# Changing a minibinder against an Rrf2 family regulator

The target is an Rrf2 family transcriptional regulator from unclassified Desulfobulbaceae.

Target sequence: MGFLKLMKSTSYAFHVIYYMAQQPLNENPIQLKILAKALDLPENYLSKVLQTLNKANIINSFRGAKRGYKLAKKPEDITFLEIIETFEGPVNGNLCLLDLDSCIFGECVLNGAINNLTDSVKSILSKTTIKEEFGV

Starting binder: DIQAFIKAAAIAMIESGGNVKKFEKLMKKYLREMDEDGDPKNEPLIPAFVRIAVRVMVEYQKKYLGLSNQ

All structures and binding outcomes here are computed, not measured in the lab.

## Step 1: K7->L, L45->I, Y60->H, Y64->F

Q: Binder K7 touches target L97 and pairs with D99. L45 meets target S11, F14, H15 and F134, Y60 meets N116 and L117, and Y64 meets N116. How do these replacements fare?

A: They are predicted to weaken binding, so the starting design remains the baseline. H60 adds a hydrogen bond to target S120, but the D99 salt bridge goes and I45 keeps only F14 and H15. Either loss might contribute.

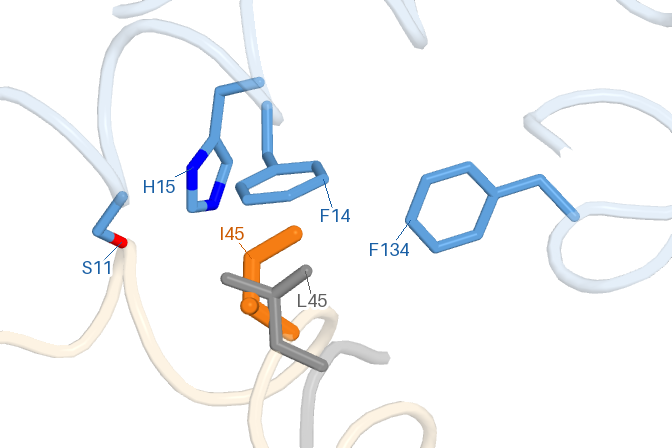
L45->I beside target S11, F14, H15 and F134, with the old side chain gray, the new one orange and target residues blue. Dashes in these pictures mark polar contacts in a single prediction; the text goes by what most predictions agree on, which may be fewer bonds.

## Step 2: K41->R

Q: Binder K41, in helix 3, lies against target H15, D40 and L41 and makes a backbone hydrogen bond to H15. What does arginine do?

A: Predicted binding is about level, and the baseline stays. R41 keeps its H15 contacts and trades the other packing for hydrogen bonds to the target's L39 and D40 backbone, apparently an even exchange.

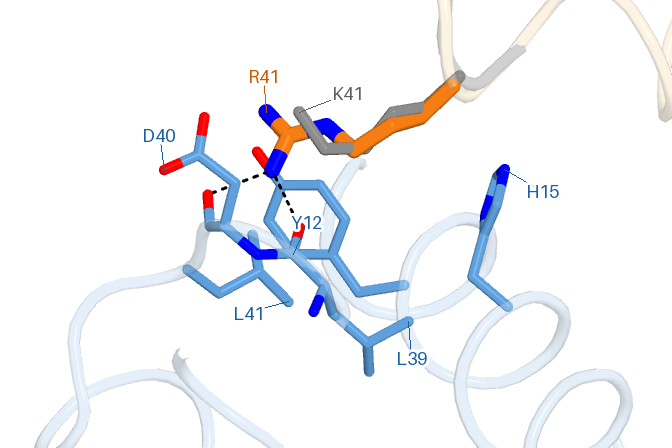
K41->R near target H15, L39, D40 and L41.

## Step 3: I6->F

Q: Binder I6, in helix 1, nestles among target L95, L117, T118 and V121. Does a ring suit this spot?

A: It scores alongside the baseline and is not kept. F6 swaps target L117 for V91, suggesting room for another nonpolar shape.

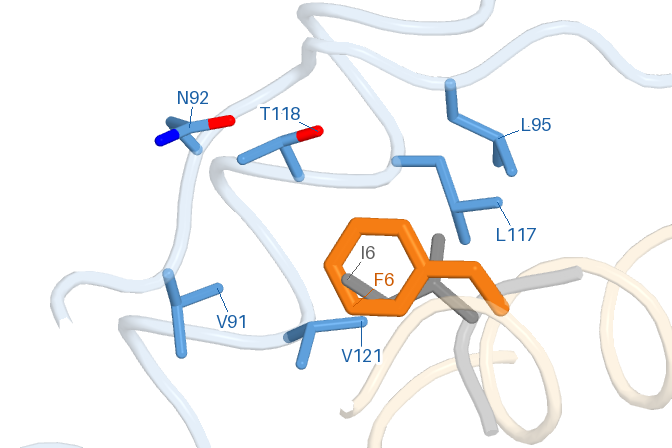
I6->F among target V91, L95, L117, T118 and V121.

## Step 4: A9->G, K41->M, R55->Y, Y64->I

Q: Binder A9 grazes target L117, K41 contacts H15, D40 and L41, R55 meets I124 and pairs with E133, and Y64 touches N116. What happens when all change?

A: The set is expected to reduce affinity sharply and is dropped. No reliable bound arrangement emerges. A lost salt bridge and a helix loosened by glycine are possible causes.

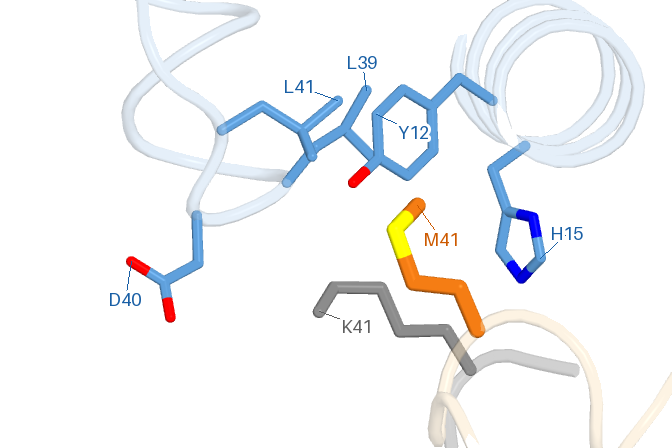
K41->M near target H15, D40 and L41.

## Step 5: Q3->N

Q: Binder Q3 only brushes target N92, N94 and L95. Does a shorter amide matter?

A: Predicted affinity hardly moves, so Q3 stays. N3 settles against target L95 while binder K41 and L45 shed some packing, perhaps cancelling any benefit.

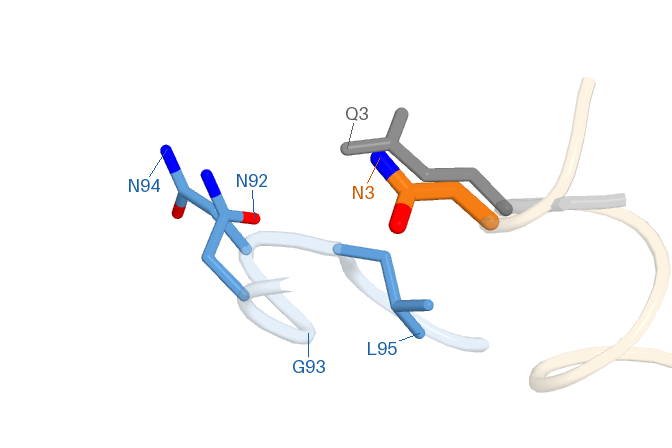
Q3->N beside target N92, N94 and L95.

## Step 6: I6->Y

Q: What about tyrosine where binder I6 meets target L95, L117, T118 and V121?

A: This variant is predicted to bind worse and is set aside. Y6 keeps those neighbours and hydrogen-bonds to target T118, but binder I2 loses its bond to E88 and K7 leaves L97. Since phenylalanine is tolerated, the hydroxyl may fit poorly in this greasy patch.

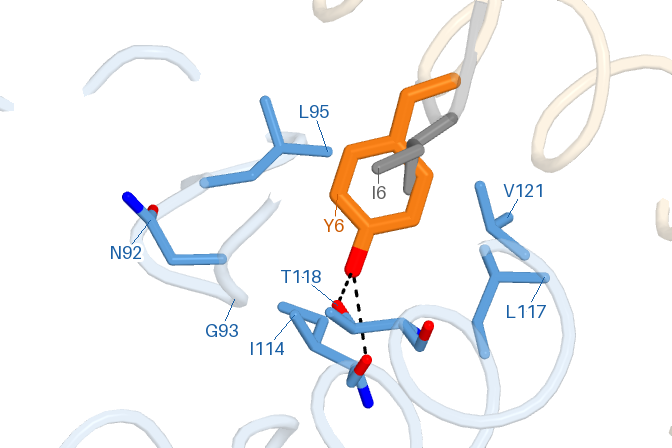
I6->Y among target L95, L117, T118 and V121.

## Step 7: K41->Q

Q: Binder K41 sits by target H15, D40 and L41. What if it loses its charge?

A: Binding is predicted to hold steady, and the baseline stands. Q41 retains only the backbone hydrogen bond to target H15, so positive charge seems dispensable here.

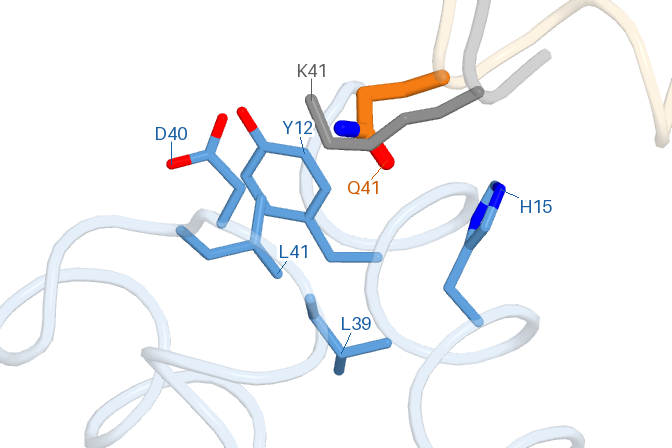
K41->Q near target H15, D40 and L41.

## Step 8: D1->S

Q: Binder D1 lies close to target E88, which is also negative. How does serine compare?

A: It is expected to enhance affinity and becomes the baseline. S1 bonds backbone to backbone with target K5, and binder Q3 hydrogen-bonds to the backbone of target N94. Relief of charge repulsion is a likely reason.

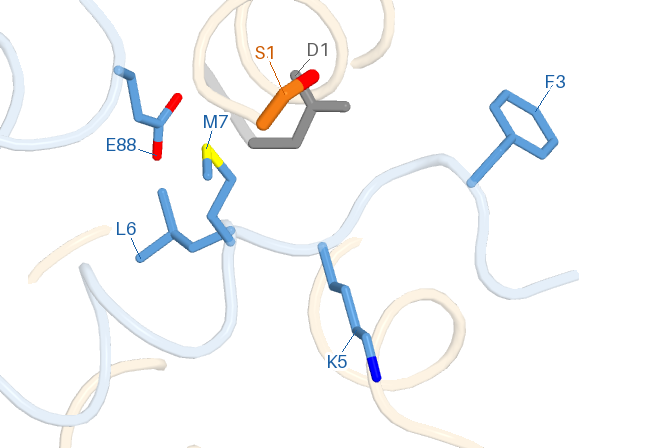
D1->S near target K5 and E88.

## Step 9: S1->V, I14->A, R55->G, Y60->L

Q: Binder S1 bonds to target K5, and I14 has no stable contact. R55 meets target I124 and E133, while Y60 meets N116 and L117. How does this combination do?

A: It scores far below the baseline and is discarded. V1 reaches target M7 and E88, and L60 adds S120, but G55 loses the E133 salt bridge and scarcely reaches I124. Glycine may also destabilize helix 3, though no change is tested alone.

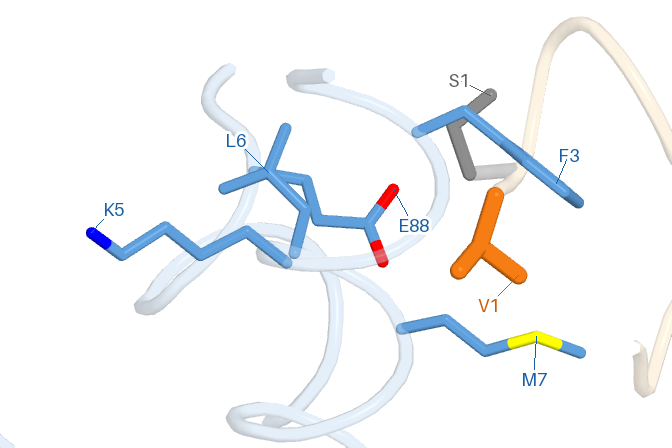
S1->V near target K5, M7 and E88.

## Step 10: F49->H

Q: Binder F49, in helix 3, rests against target L6, F14, F80 and I84. Can histidine substitute?

A: The change is predicted to impair binding, so F49 stays. H49 loses that packing and merely skims target F3. A smaller, polar ring probably serves this hydrophobic cluster poorly.

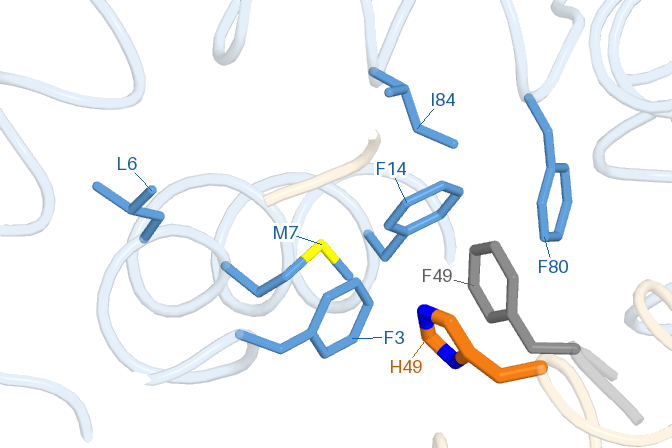
F49->H near target F3, L6, F14, F80 and I84.

## Step 11: I2->Q, A4->L, I6->R, N42->G

Q: Binder I2 touches target I84 and V91 and bonds to E88. A4 meets target L4, I6 meets L95, L117 and V121, and N42 hydrogen-bonds to S11. What follows from replacing them?

A: Predicted binding weakens greatly, and the baseline is retained. The complex cannot be modelled with confidence. Putting polar and charged groups against hydrophobic surfaces is a plausible cause.

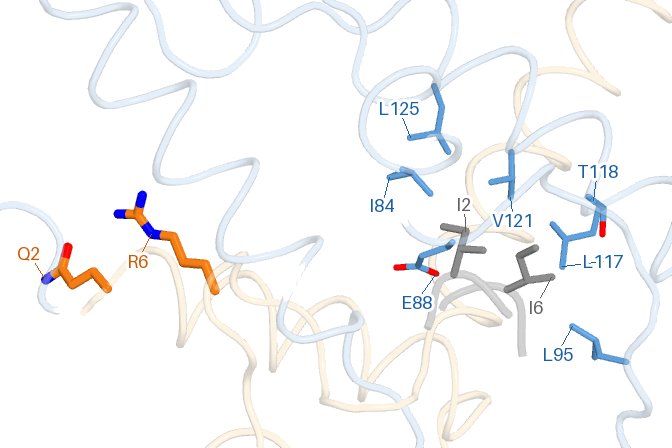
I6->R and I2->Q, laid onto the baseline's pose, near target I84, E88, L95, L117 and V121.

## Step 12: D35->N, K41->R, V58->R, L67->I

Q: Binder K41 contacts target H15 and L41, while D35, V58 and L67 have no lasting target contact. What is the joint effect?

A: The variant is predicted to bind better, and all four changes enter the baseline. R41 again bonds to the target's L39 and D40 backbone, and the others remain off the interface. K41->R alone made little difference in step 2, so the contacts do not explain the gain.

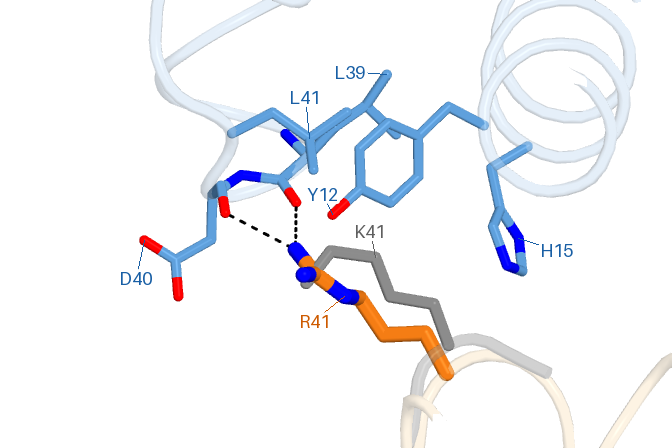
K41->R beside target H15, L39, D40 and L41.

## Step 13: K62->E

Q: Binder K62 makes no steady contact with the target. Does reversing its charge register?

A: The prediction is essentially unchanged, and K62 stays. E62 also lacks a target partner, which probably accounts for this.

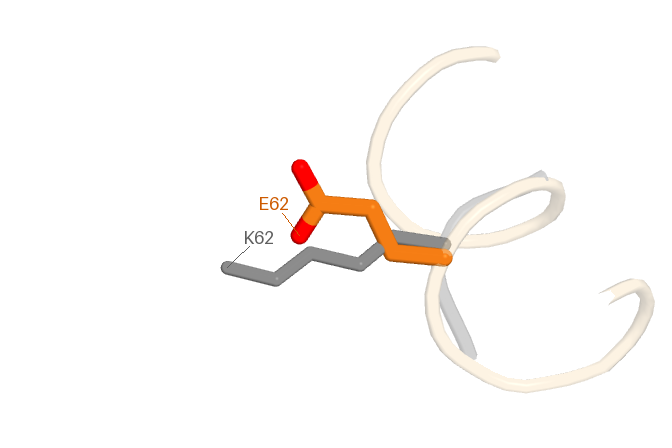
K62->E, with no target residue close enough to draw.

## Step 14: I2->V, F5->P, M34->I, Y64->T

Q: Binder I2 meets target I84, E88 and V91, F5 meets V121, M34 meets G2, F3 and L4, and Y64 meets N116. How do these changes play out?

A: They are predicted to impair binding severely and are not adopted. V2 loses target I84, P5 loses V121, T64 loses N116, and I34 shifts to L4 and K5. Besides this lost packing, proline may distort helix 1.

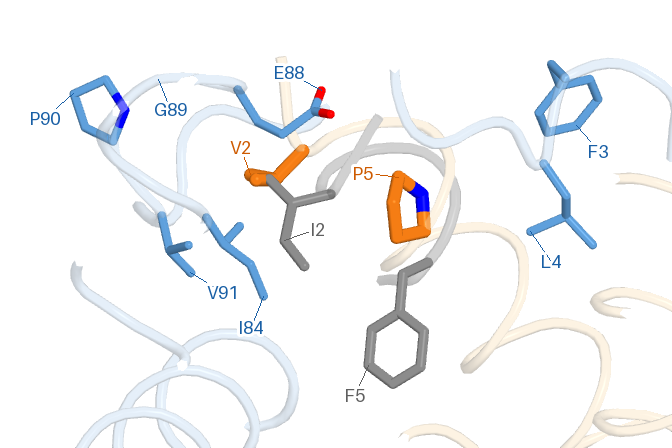
I2->V and F5->P near target L4, I84, E88 and V91.

## Step 15: M13->S, N42->S, L45->N, E59->L

Q: Binder M13 touches target L117, N42 bonds to S11, and L45 meets F14 and F134. E59 lies on target I124, bonds to S123 and pairs with K127. What does this set do?

A: It scores below the baseline and is left behind. S13 loses its contact, S42 its hydrogen bond and N45 its hold on target F134. L59 touches target S120 and I124 but cannot make glutamate's polar links. The cost may be shared.

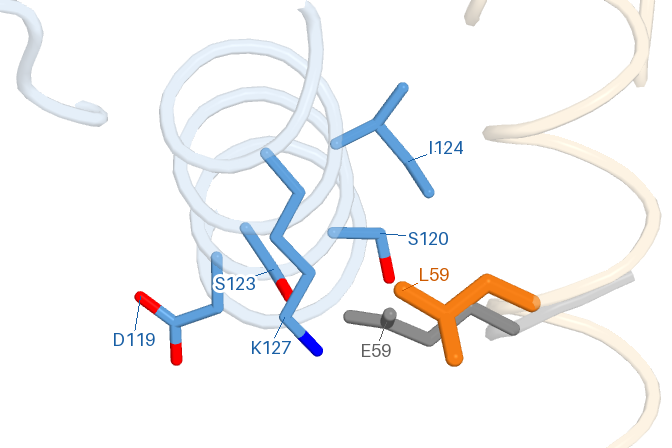
E59->L near target S120, S123, I124 and K127.

## Step 16: Q3->N, K7->E, R41->D, I52->W

Q: Binder Q3 bonds to the backbone of target N92, K7 meets L97 and D99, R41 engages H15, L39 and D40, and I52 fits against F80, L125 and T128. What results?

A: Affinity is expected to fall steeply, so the baseline remains. No dependable pose is found. The new acids might repel target D99 and D40, and tryptophan might crowd its site.

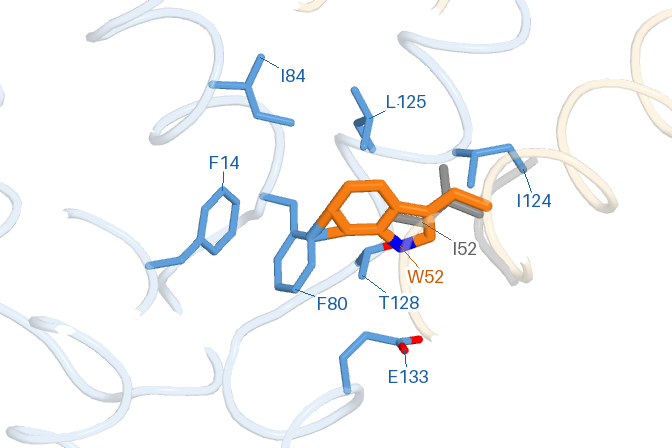
I52->W near target F80, L125 and T128.

## Step 17: S68->P

Q: Binder S68 sits in a loop with no persistent target contact. What does proline do there?

A: It scores about the same and is not carried forward. P68 also stays clear of the target, and a loop probably accommodates proline easily.

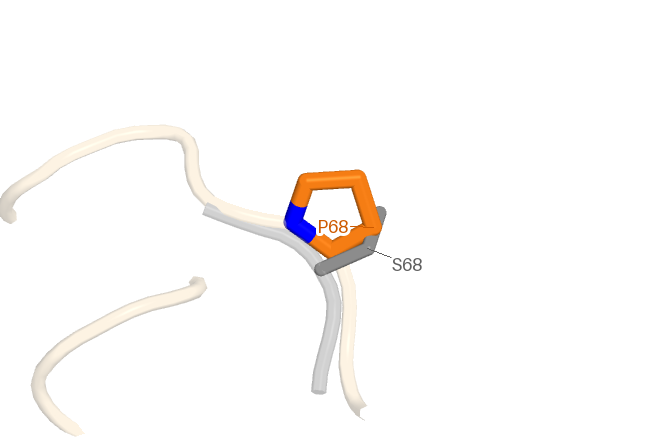
S68->P, with no target residue near enough to show.

## The best design

The step 12 design is best overall, carrying D1->S, D35->N, K41->R, V58->R and L67->I. It is predicted to bind better than the start, with a confidently modelled interface.

Final binder: SIQAFIKAAAIAMIESGGNVKKFEKLMKKYLREMNEDGDPRNEPLIPAFVRIAVRVMREYQKKYLGISNQ

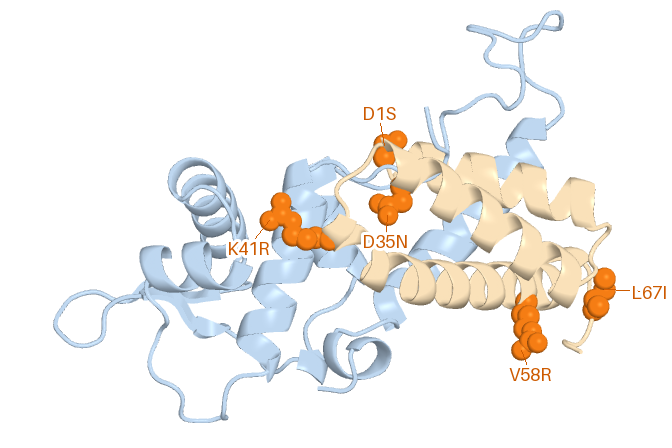
The final complex, with the target pale blue, the binder pale orange and side chains that differ from the start as orange spheres.

## What this target wants

The predictions favor hydrophobic side chains on binder helices 1 and 3. In helix 1, I2, F5 and I6 cover target I84, V91, L95, L117 and V121. In helix 3, L45, F49, I52 and V56 cover target F14, F80, I124, L125 and F134. Single changes support phenylalanine over histidine at 49, and isoleucine or phenylalanine over tyrosine at 6.

Around this core, the modelled interface pairs binder K7 with target D99, R51 and R55 with E133, and E59 with K127. Binder N42 bonds to target S11, and Y60 and Y64 rest on N116. Where these are changed, it is only in groups, so their individual worth is uncertain. Binder position 41 accepts lysine, arginine or glutamine, and position 1 prefers serine to aspartate.

The predictions argue against an acid near target E88 and polar groups in the core. With less certainty, they also disfavor glycine or proline within the binder's helices, acids facing target D40 or D99, and extra bulk at binder position 52.